Biochemist: The target is DNA-directed RNA polymerase subunit Rpo5 from unclassified Theionarchaea, and the stretch used here, possibly one domain, reads: MKFDPTHHEIVPEHIKLEDEEVEKLLKDYDITKDKLPLIKVTDPIVKAIGAKPGQVLKIVRKGSPAGEAVAYRLVVK
The starting binder, a nanobody, reads: QVQLVESGGGSVQAGGSLRLSCAASGSIRSFSLVGWFRQAPGKEREGVAALDIGIEYAYYADSVKGRFTVSLDNAKNTVYLQMNSLKPEDTALYYCAATTIFSSEPLRPEYYDYWGQGTQVTVSA

Modelled complex:
């Protein structure tokens, strides 16, 4: 199945990362938290999953058999 | 300093197609969301479509689902809005907008910081 960005897929899954997972992510990419893309704590998705400022979310969109898309976002006030 | 420039607007008969382009002066990948908005005379600006740049996940207003497609061309640093099966009620000034902070309500214009000047789309019966 070809990847089709216009396909109406399930809303991307938002997963709170544990502190150890965040440390590994930052080390593996040789970056600091302030380099991550941001999402506000007031965002409805952040409220729904109970995430707090300073936590990092992993966003996963499952797509075609060609693979999944993954992004990371830092929750900020 | 980032500028967004829309192009591809014009006049078309109902049932026709147009493709709008949104080119960024800086890297489009620096944004979290790029959205398309429209405003008809006497109406409020409304969200049409938006793209989560990081995962290329698209959001659409109910009124355009199945007819409009938003996409990203990284090589050209451009976001497109393909508009098919156009209707007279699609007539509006279309804006490209962007933001660096993600919102799960990406069709709301108040979450966007950068705006283009707009490109006119006119659909005749």
């Amino acid at each position: 199945m070809k990847f089709d960005p216009t396909h109406h897929e399930i809303v991307p899954e938002h997963i709170k990362l544990e502190d150890e997972e965040v440390e590994k992510l930052l080390k593996d990419y040789d970056i600091t938290k302030d380099k991550l893309p941001l999402i506000k704590v007031t965002d409805p998705i952040v409220k729904a999953i109970g995430a707090k400022p300073g936590q990092v979310l992993k966003i996963v969109r499952k797509g075609s058999p060609a693979g999944e898309a993954v992004a990371y976002r830092l929750v900020v006030k | 300093q980032v500028q967004l420039v829309e192009s591809g607007g014009g006049s078309v008969q109902a049932g026709g197609s147009l493709r709008l382009s949104c080119a960024a002066s800086g890297s489009i990948r620096s944004f979290s969301l790029v959205g398309w908005f429209r405003q008809a005379p006497g109406k409020e600006r409304e969200g049409v479509a938006a793209l989560d740049i990081g995962i290329e996940y698209a959001y659409y207003a109910d009124s355009v689902k199945g007819r409009f497609t938003v996409s990203l061309d990284n090589a050209k640093n451009t976001v497109y809005l393909q508009m098919n099966s156009l209707k007279p009620e699609d007539t509006a000034l279309y804006y490209c907008a962007a933001t660096t902070i993600f919102s799960s309500e990406p069709l709301r214009p108040e979450y966007y910081d950068y705006w283009g000047q707009g490109t006119q789309v006119t659909v005749s019966a």
Every structure and binding outcome we discuss is computed by a model; none is a laboratory measurement. Numbering runs sequentially along each chain. Step 1 makes three edits to the start: Gly54Ala and Tyr57Leu in CDR2, and Ser103Asn in CDR3. How does it fare?

Structural biologist: It comes out ahead in the prediction, so it becomes the template. Tyr57 lay against the target's Glu9, Val11, Pro12 and Arg61; Leu57 keeps Pro12 and Arg61. Ala54 gains a light touch on target Ala71 and Arg73, while residue 103 still only grazes Asp43. Perhaps a compact greasy side chain suits the Pro12 patch better, but the three edits can't be separated.

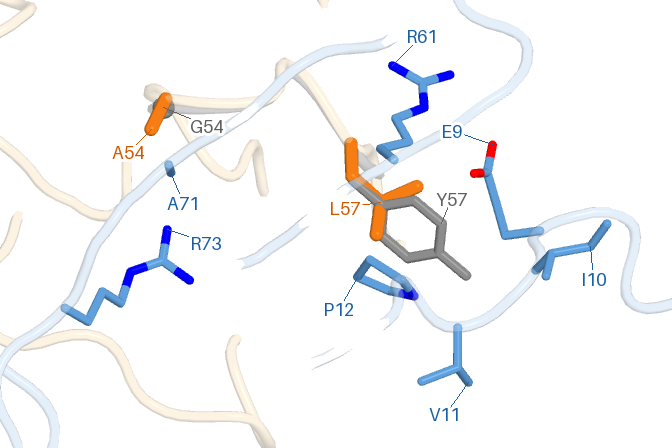
Close-up of the binder edits Tyr57Leu and Gly54Ala, old side chains gray and new ones orange, with target residues including Pro12, Arg61 and Arg73 in blue. Only one of the repeated predictions is pictured each time, with dashes for its possible hydrogen bonds; the discussion ignores those that don't recur across predictions.

Biochemist: Step 2 combines Asp52Glu and Leu57Arg in CDR2 with Phe102Tyr in CDR3. What does the model say?

Structural biologist: This is a far poorer predicted binder, and the template stays. In the template, Asp52 forms a salt bridge with target Arg73, and Phe102 pairs backbone to backbone with Leu38 while its ring rests on Ile39 and Arg73. The model can't place the variant reliably, so its new contacts are unknown. One likely problem is Arg57, which puts a positive charge beside the target's own Arg61.

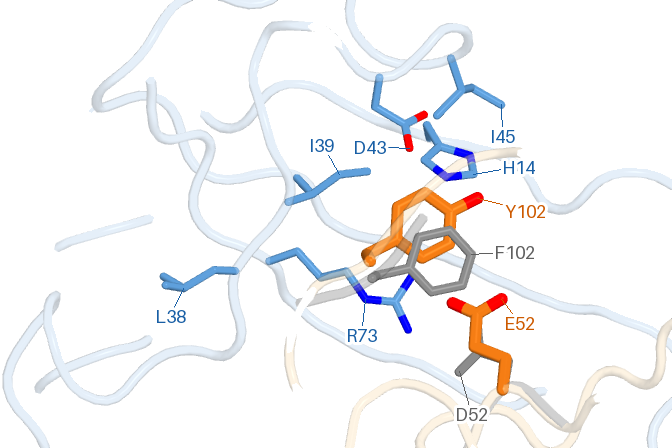
Close-up of the binder edits Phe102Tyr and Asp52Glu, laid onto the earlier design's pose, with target residues including Leu38, Ile39 and Arg73.

Biochemist: Step 3 tries Ile55Lys in CDR2 together with Asn103Thr in CDR3. Does the template hold?

Structural biologist: It does: the variant is predicted to bind much more weakly. Ile55 nestles against the target's Pro12, Arg61, Ala69 and Val70, and its backbone hydrogen-bonds to Arg61. No trustworthy pose emerges with Lys55. A charged side chain is probably a bad match for that largely nonpolar pocket, though Asn103Thr changed too.

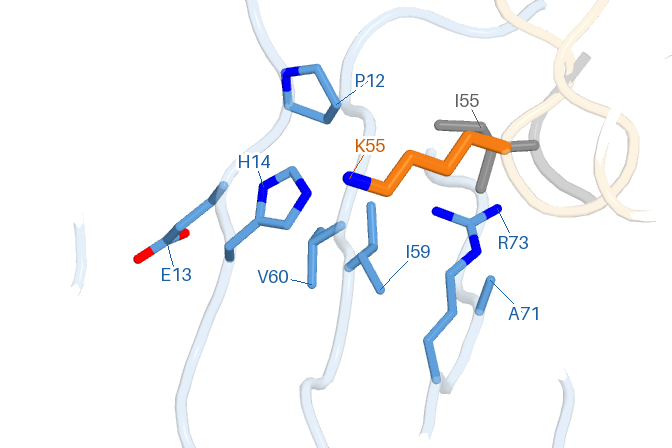
Close-up of the binder edit Ile55Lys, laid onto the earlier design's pose, with target residues including Pro12, Ile59 and Arg73.

Biochemist: Step 4 pairs Ala54Ser in CDR2 with Phe102Leu in CDR3. Where does that land?

Structural biologist: Far behind in the prediction, so the template is unchanged. Ala54 has only its slight contact with target Ala71 and Arg73, whereas Phe102 is well engaged with Leu38, Ile39 and Arg73. Again the variant's placement is uncertain. Leucine is greasy but not aromatic, so losing the ring may matter here.

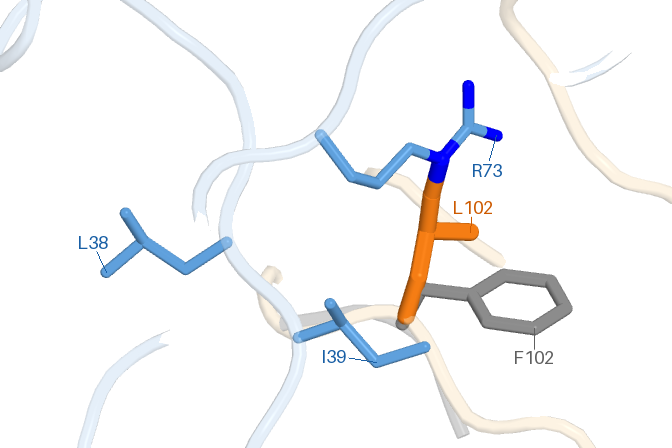
Close-up of the binder edit Phe102Leu beside target residues Leu38, Ile39 and Arg73.

Biochemist: Step 5 makes Asp52Gly and Leu57Phe in CDR2, plus Asn103Lys in CDR3. And the outcome?

Structural biologist: It is inferior by the score, though not by the widest of margins, and it is not carried forward. The binder now sits differently on the target. Gly52 has no side chain to hold Arg73, Phe57 leaves Pro12 and Arg61 for Ile31 and Lys35, and Lys103 makes no lasting contact. Losing the acid at 52 plausibly helps loosen the original arrangement.

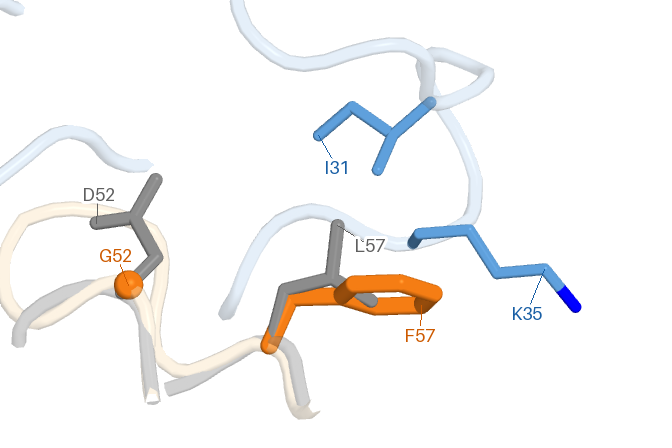
Close-up of the binder edits Leu57Phe and Asp52Gly, with the old binder laid onto the new pose and target residues Ile31 and Lys35 drawn.

Biochemist: Step 6 brings in CDR1 with Ser32Pro, alongside Ile55His and Leu57Gly in CDR2. How does it compare?

Structural biologist: It is expected to be a much weaker binder than the template, which remains in place. Ser32 merely brushes target Pro37, but Ile55 and Leu57 both pack against Pro12 and Arg61. The model commits to no pose for the variant. Glycine offers no side chain to cover the surface Leu57 was covering, a likely part of the loss.

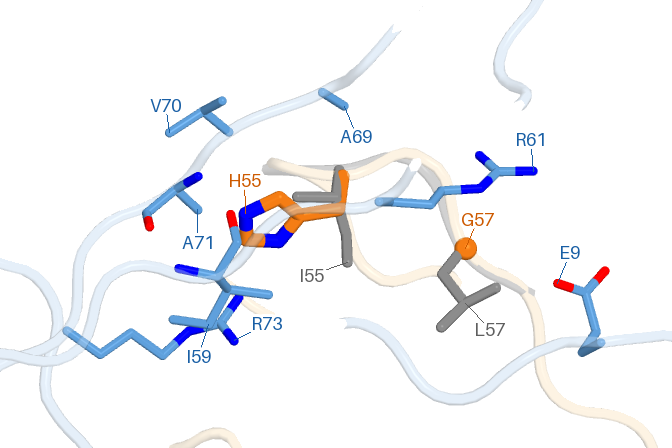
Close-up of the binder edits Ile55His and Leu57Gly, laid onto the earlier design's pose, with target residues including Glu9, Arg61 and Ala69.

Biochemist: Step 7 is Leu57Thr in CDR2 with Thr100Val in CDR3. Is that any different?

Structural biologist: The prediction puts it far behind, and the template stands. Residue 57 gives up leucine's packing on target Pro12 and Arg61, while Thr100 had only a faint contact with Leu38. The complex can't be modelled with confidence. Threonine is smaller and more polar than leucine, so it probably covers Pro12 less well.

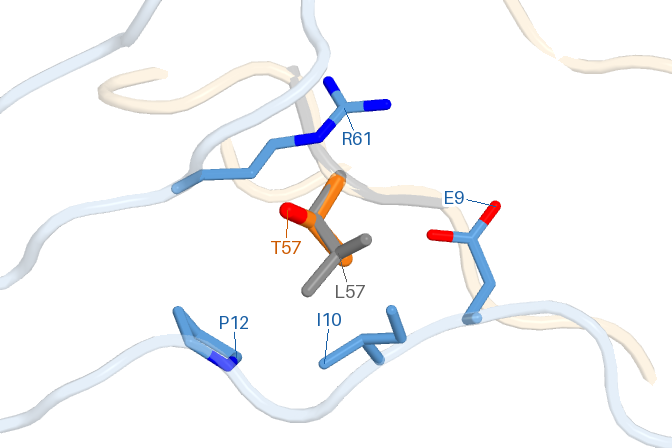
Close-up of the binder edit Leu57Thr, laid onto the earlier design's pose, with target residues Glu9, Ile10, Pro12 and Arg61.

Biochemist: Step 8 is Ile55Val in CDR2, with Thr100Met and Ser104His in CDR3. Isn't valine a gentle change?

Structural biologist: Gentle on paper, yet the set is a far poorer predicted binder, and the template is kept. Ile55 fills space by Pro12, Arg61, Ala69 and Val70 of the target. Ser104 hydrogen-bonds to Asp43 through both backbone and side chain, and also packs on Ile45. With no dependable pose, blame can't be assigned; bulky His104 in place of a small serine is one suspect.

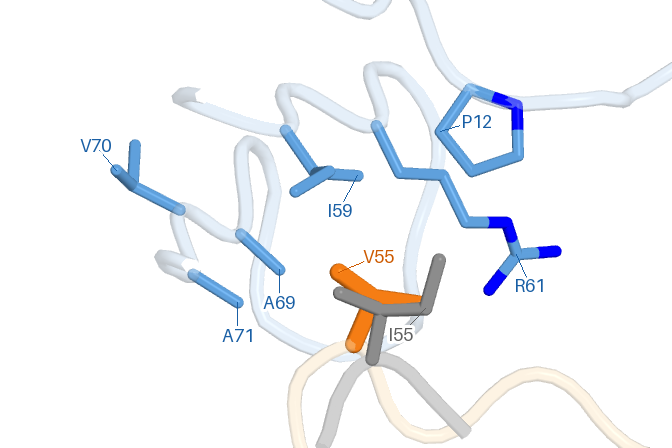
Close-up of the binder edit Ile55Val, with target residues including Pro12, Arg61, Ala69 and Val70.

Biochemist: Step 9 keeps Ile55 and makes Ser32Val in CDR1 and Ser104Tyr in CDR3. What follows?

Structural biologist: Much weaker predicted binding, so nothing is carried forward. Position 32 has little contact to lose, just that brush with Pro37. Ser104 has more at stake: its two hydrogen bonds to Asp43 and its packing on Ile45. The variant's pose is unresolved, but tyrosine may simply be too large for the space serine occupies.

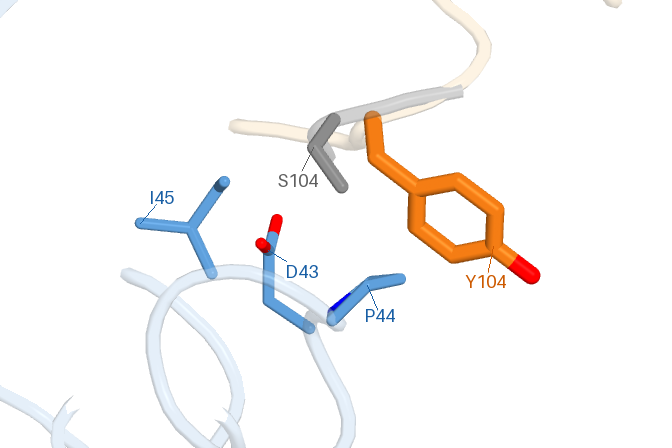
Close-up of the binder edit Ser104Tyr beside target residues Asp43, Pro44 and Ile45.

Biochemist: Step 10 edits Asp52Asn in CDR2, and Phe102Met and Asn103Lys in CDR3. How does the model rank it?

Structural biologist: Far below the template, which does not change. Asp52 had its salt bridge to target Arg73, and Phe102 its contacts with Leu38, Ile39 and Arg73. The model is unsure where the variant sits. Asparagine is close to aspartate in size but carries no charge, so it can't replace that salt bridge.

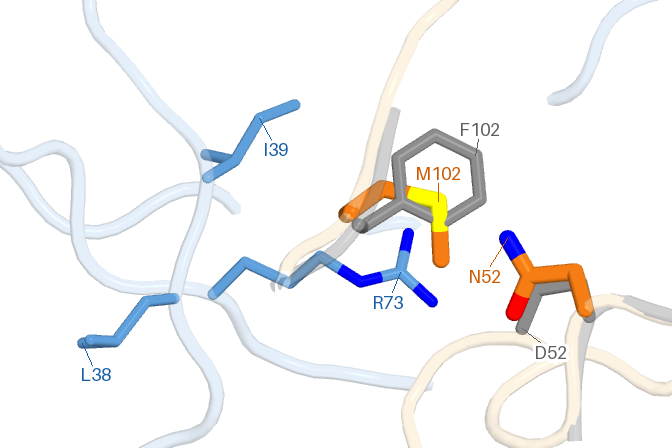
Close-up of the binder edits Phe102Met and Asp52Asn, laid onto the earlier design's pose, with target residues Leu38, Ile39 and Arg73.

Biochemist: Step 11 makes Asp52Met in CDR2, with Asn103Gly and Ser104Arg in CDR3. Any gain?

Structural biologist: None; it is inferior by a large margin, and the template survives. The edits put at risk Asp52's link to target Arg73, Asn103's weak touch on Asp43, and Ser104's hydrogen bonds to that same aspartate. No pose is clear enough to show what replaces them. Uncharged methionine can't form the salt bridge, which may be one cause among three.

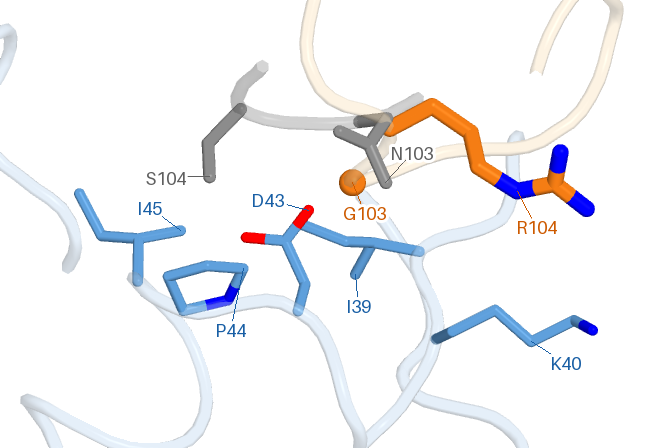
Close-up of the binder edits Ser104Arg and Asn103Gly, laid onto the earlier design's pose, with target residues including Lys40, Asp43 and Ile45.

Biochemist: Step 12 has two edits: Glu56Gly in CDR2 and Pro106Ala in CDR3. What do they do?

Structural biologist: Together they are predicted to bind far more tightly, and the design becomes the new template. Yet the listed contacts hardly move. Residue 56 hydrogen-bonds to target Arg61 through its backbone both before and after, and residue 106 has no steady contact in either version. The contacts therefore don't explain the gain, nor show which edit matters.

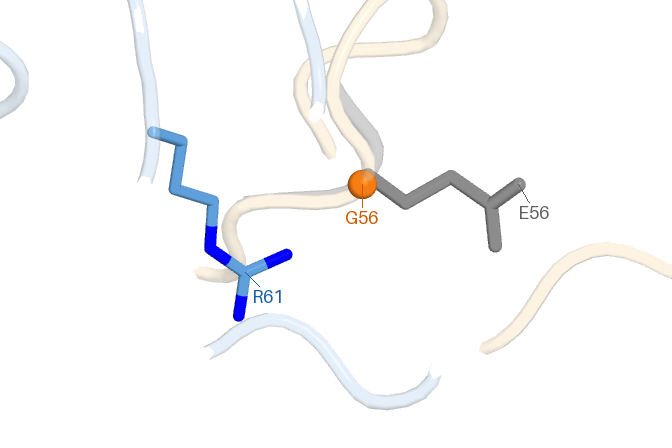
Close-up of the binder edit Glu56Gly beside target residue Arg61.

Biochemist: On that template, step 13 sets Asp52Gln and Ile55Thr in CDR2, and Glu105Thr in CDR3. Does it keep up?

Structural biologist: No, it falls far behind in the prediction and is dropped. Asp52 still bridges to target Arg73, Ile55 packs on Pro12, Arg61 and Ala69, and Glu105 lies against Pro44. All three are disturbed at once, and the model loses its grip on the pose. Neutral glutamine can't supply the charge that Asp52 offers Arg73, a probable contributor.

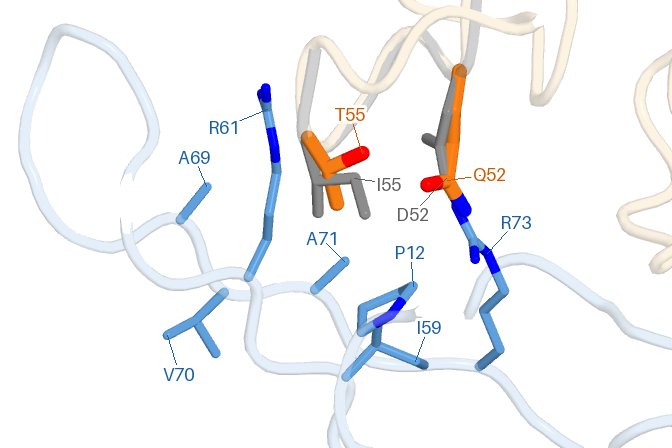
Close-up of the binder edits Ile55Thr and Asp52Gln, laid onto the earlier design's pose, with target residues including Pro12, Ala69 and Arg73.

Biochemist: Step 14 keeps the acid with Asp52Glu and adds Gly56Tyr, both in CDR2. Does the charge rescue it?

Structural biologist: Not here: it is expected to be a much weaker binder, and the template remains. Glu52 does keep the salt bridge with target Arg73, and the backbone of Tyr56 still hydrogen-bonds to Arg61. The contacts alone don't account for so large a drop. Preserving a charge pair is evidently not enough when the surrounding residues change.

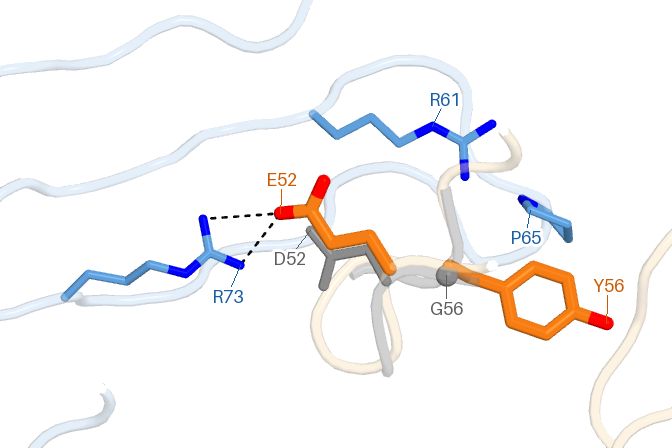
Close-up of the binder edits Gly56Tyr and Asp52Glu, with target residues Arg61, Pro65 and Arg73.

Biochemist: Step 15 combines Ala58Pro in CDR2 with Tyr111Glu in CDR3. Neither original residue holds a steady contact, so what changes?

Structural biologist: The pair is a better predicted binder and becomes the template. Glu111 forms a salt bridge with target Lys40, and Pro58 lightly touches Arg61. Elsewhere, Phe102 adds a backbone pairing with Lys40, and Asn103 now hydrogen-bonds to Thr42 and packs on Asp43, while Ser104 gives up Ile45. The new pairing of opposite charges is a reasonable explanation, though Pro58 may contribute.

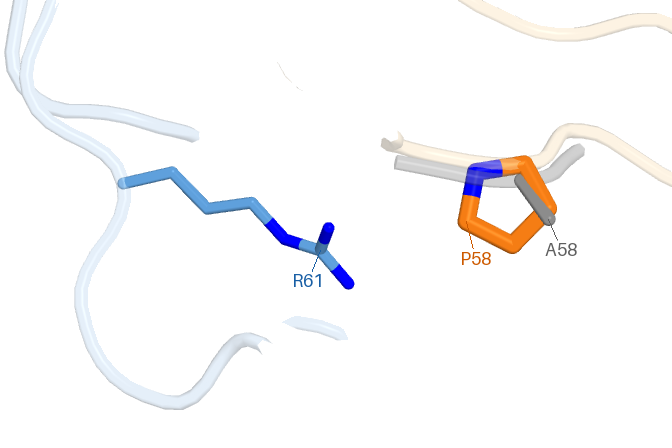
Close-up of the binder edit Ala58Pro beside target residue Arg61.

Biochemist: Step 16 returns tyrosine to CDR2 with Leu57Tyr, next to Ile53Pro, and adds Asn103Thr in CDR3. How does that go?

Structural biologist: Badly: predicted binding is far weaker, and the template holds. Tyr57 swaps target Glu9 for Ile10 while keeping Pro12 and Arg61, and Ser104 regains Ile45. But Thr103 loses the hydrogen bond to Thr42, Phe102 its backbone link to Lys40, and Glu111 its salt bridge with Lys40. Those lost polar contacts probably outweigh the gains.

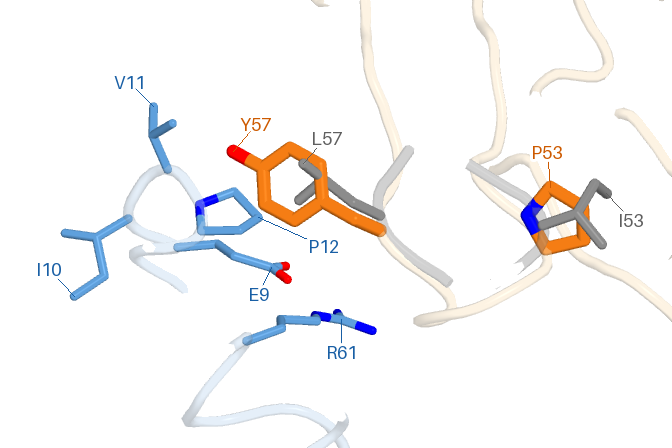
Close-up of the binder edits Leu57Tyr and Ile53Pro, with target residues including Glu9, Ile10, Pro12 and Arg61.

Biochemist: Step 17 makes Gly56Arg and Leu57Ile in CDR2, and Phe102Pro in CDR3. Your reading?

Structural biologist: It is far inferior by the score, and the template is unchanged. Phe102 pairs through its backbone with target Leu38 and Lys40 and rests its ring on Ile39 and Arg73. The variant has no well-defined pose. Proline lacks the aromatic ring and stiffens the backbone, so it is a likely weak point, but not a proven sole cause.

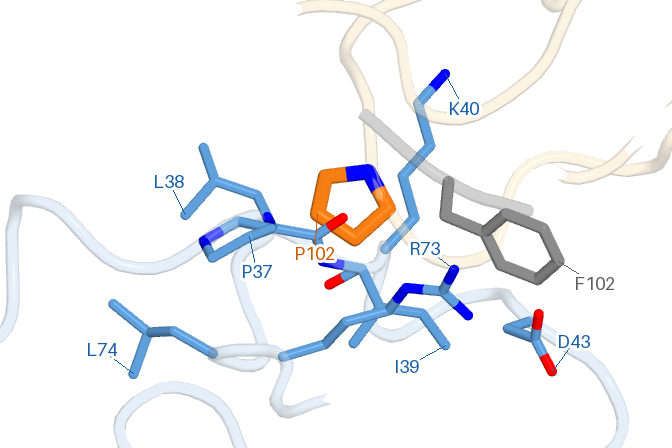
Close-up of the binder edit Phe102Pro, laid onto the earlier design's pose, with target residues including Leu38, Ile39, Lys40 and Arg73.

Biochemist: Which design stands as the overall best?

Structural biologist: The one from step 15, predicted to bind far more tightly than the start, with a confidently modelled interface. It carries Gly54Ala, Glu56Gly, Tyr57Leu, Ala58Pro, Ser103Asn, Pro106Ala and Tyr111Glu.
Its sequence is: QVQLVESGGGSVQAGGSLRLSCAASGSIRSFSLVGWFRQAPGKEREGVAALDIAIGLPYYADSVKGRFTVSLDNAKNTVYLQMNSLKPEDTALYYCAATTIFNSEALRPEEYDYWGQGTQVTVSA

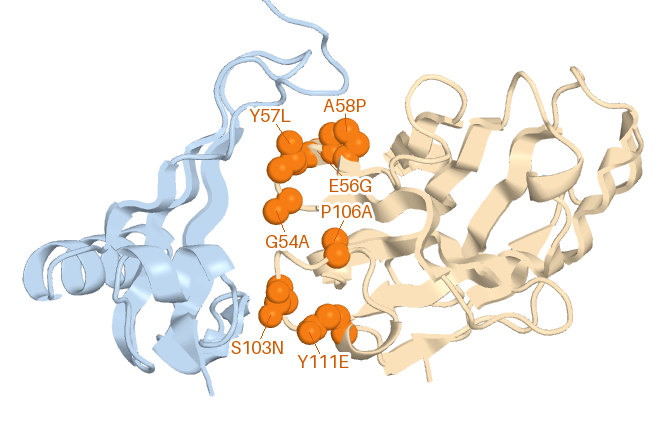
The whole final complex, target in pale blue and binder in pale orange, with the side chains that differ from the start as orange spheres.

Biochemist: So what does this target want from a binder?

Structural biologist: The predictions favor an acid at 52 facing target Arg73. Aspartate is the safe choice: no replacement did well, and glutamate failed even with the salt bridge intact, albeit beside Gly56Tyr. At 55 and 57 they favor isoleucine and leucine against Pro12 and Arg61; polar, charged or missing side chains there came with losses, and so did close relatives such as valine at 55 and isoleucine at 57.

In CDR3, keep Phe102 for Leu38, Ile39 and Arg73, Asn103 for Thr42 and Asp43, and small Ser104 for Asp43. Glu105 against Pro44 is also worth keeping, on thinner evidence. Glu111 opposite Lys40 looks valuable. Glycine at 56 is favored over glutamate, tyrosine or arginine, for reasons the contacts don't reveal.

Avoid large side chains at 104 and added positive charge near Arg61. Hold all this with some doubt: every step changed at least two residues, so no single edit has been tested alone.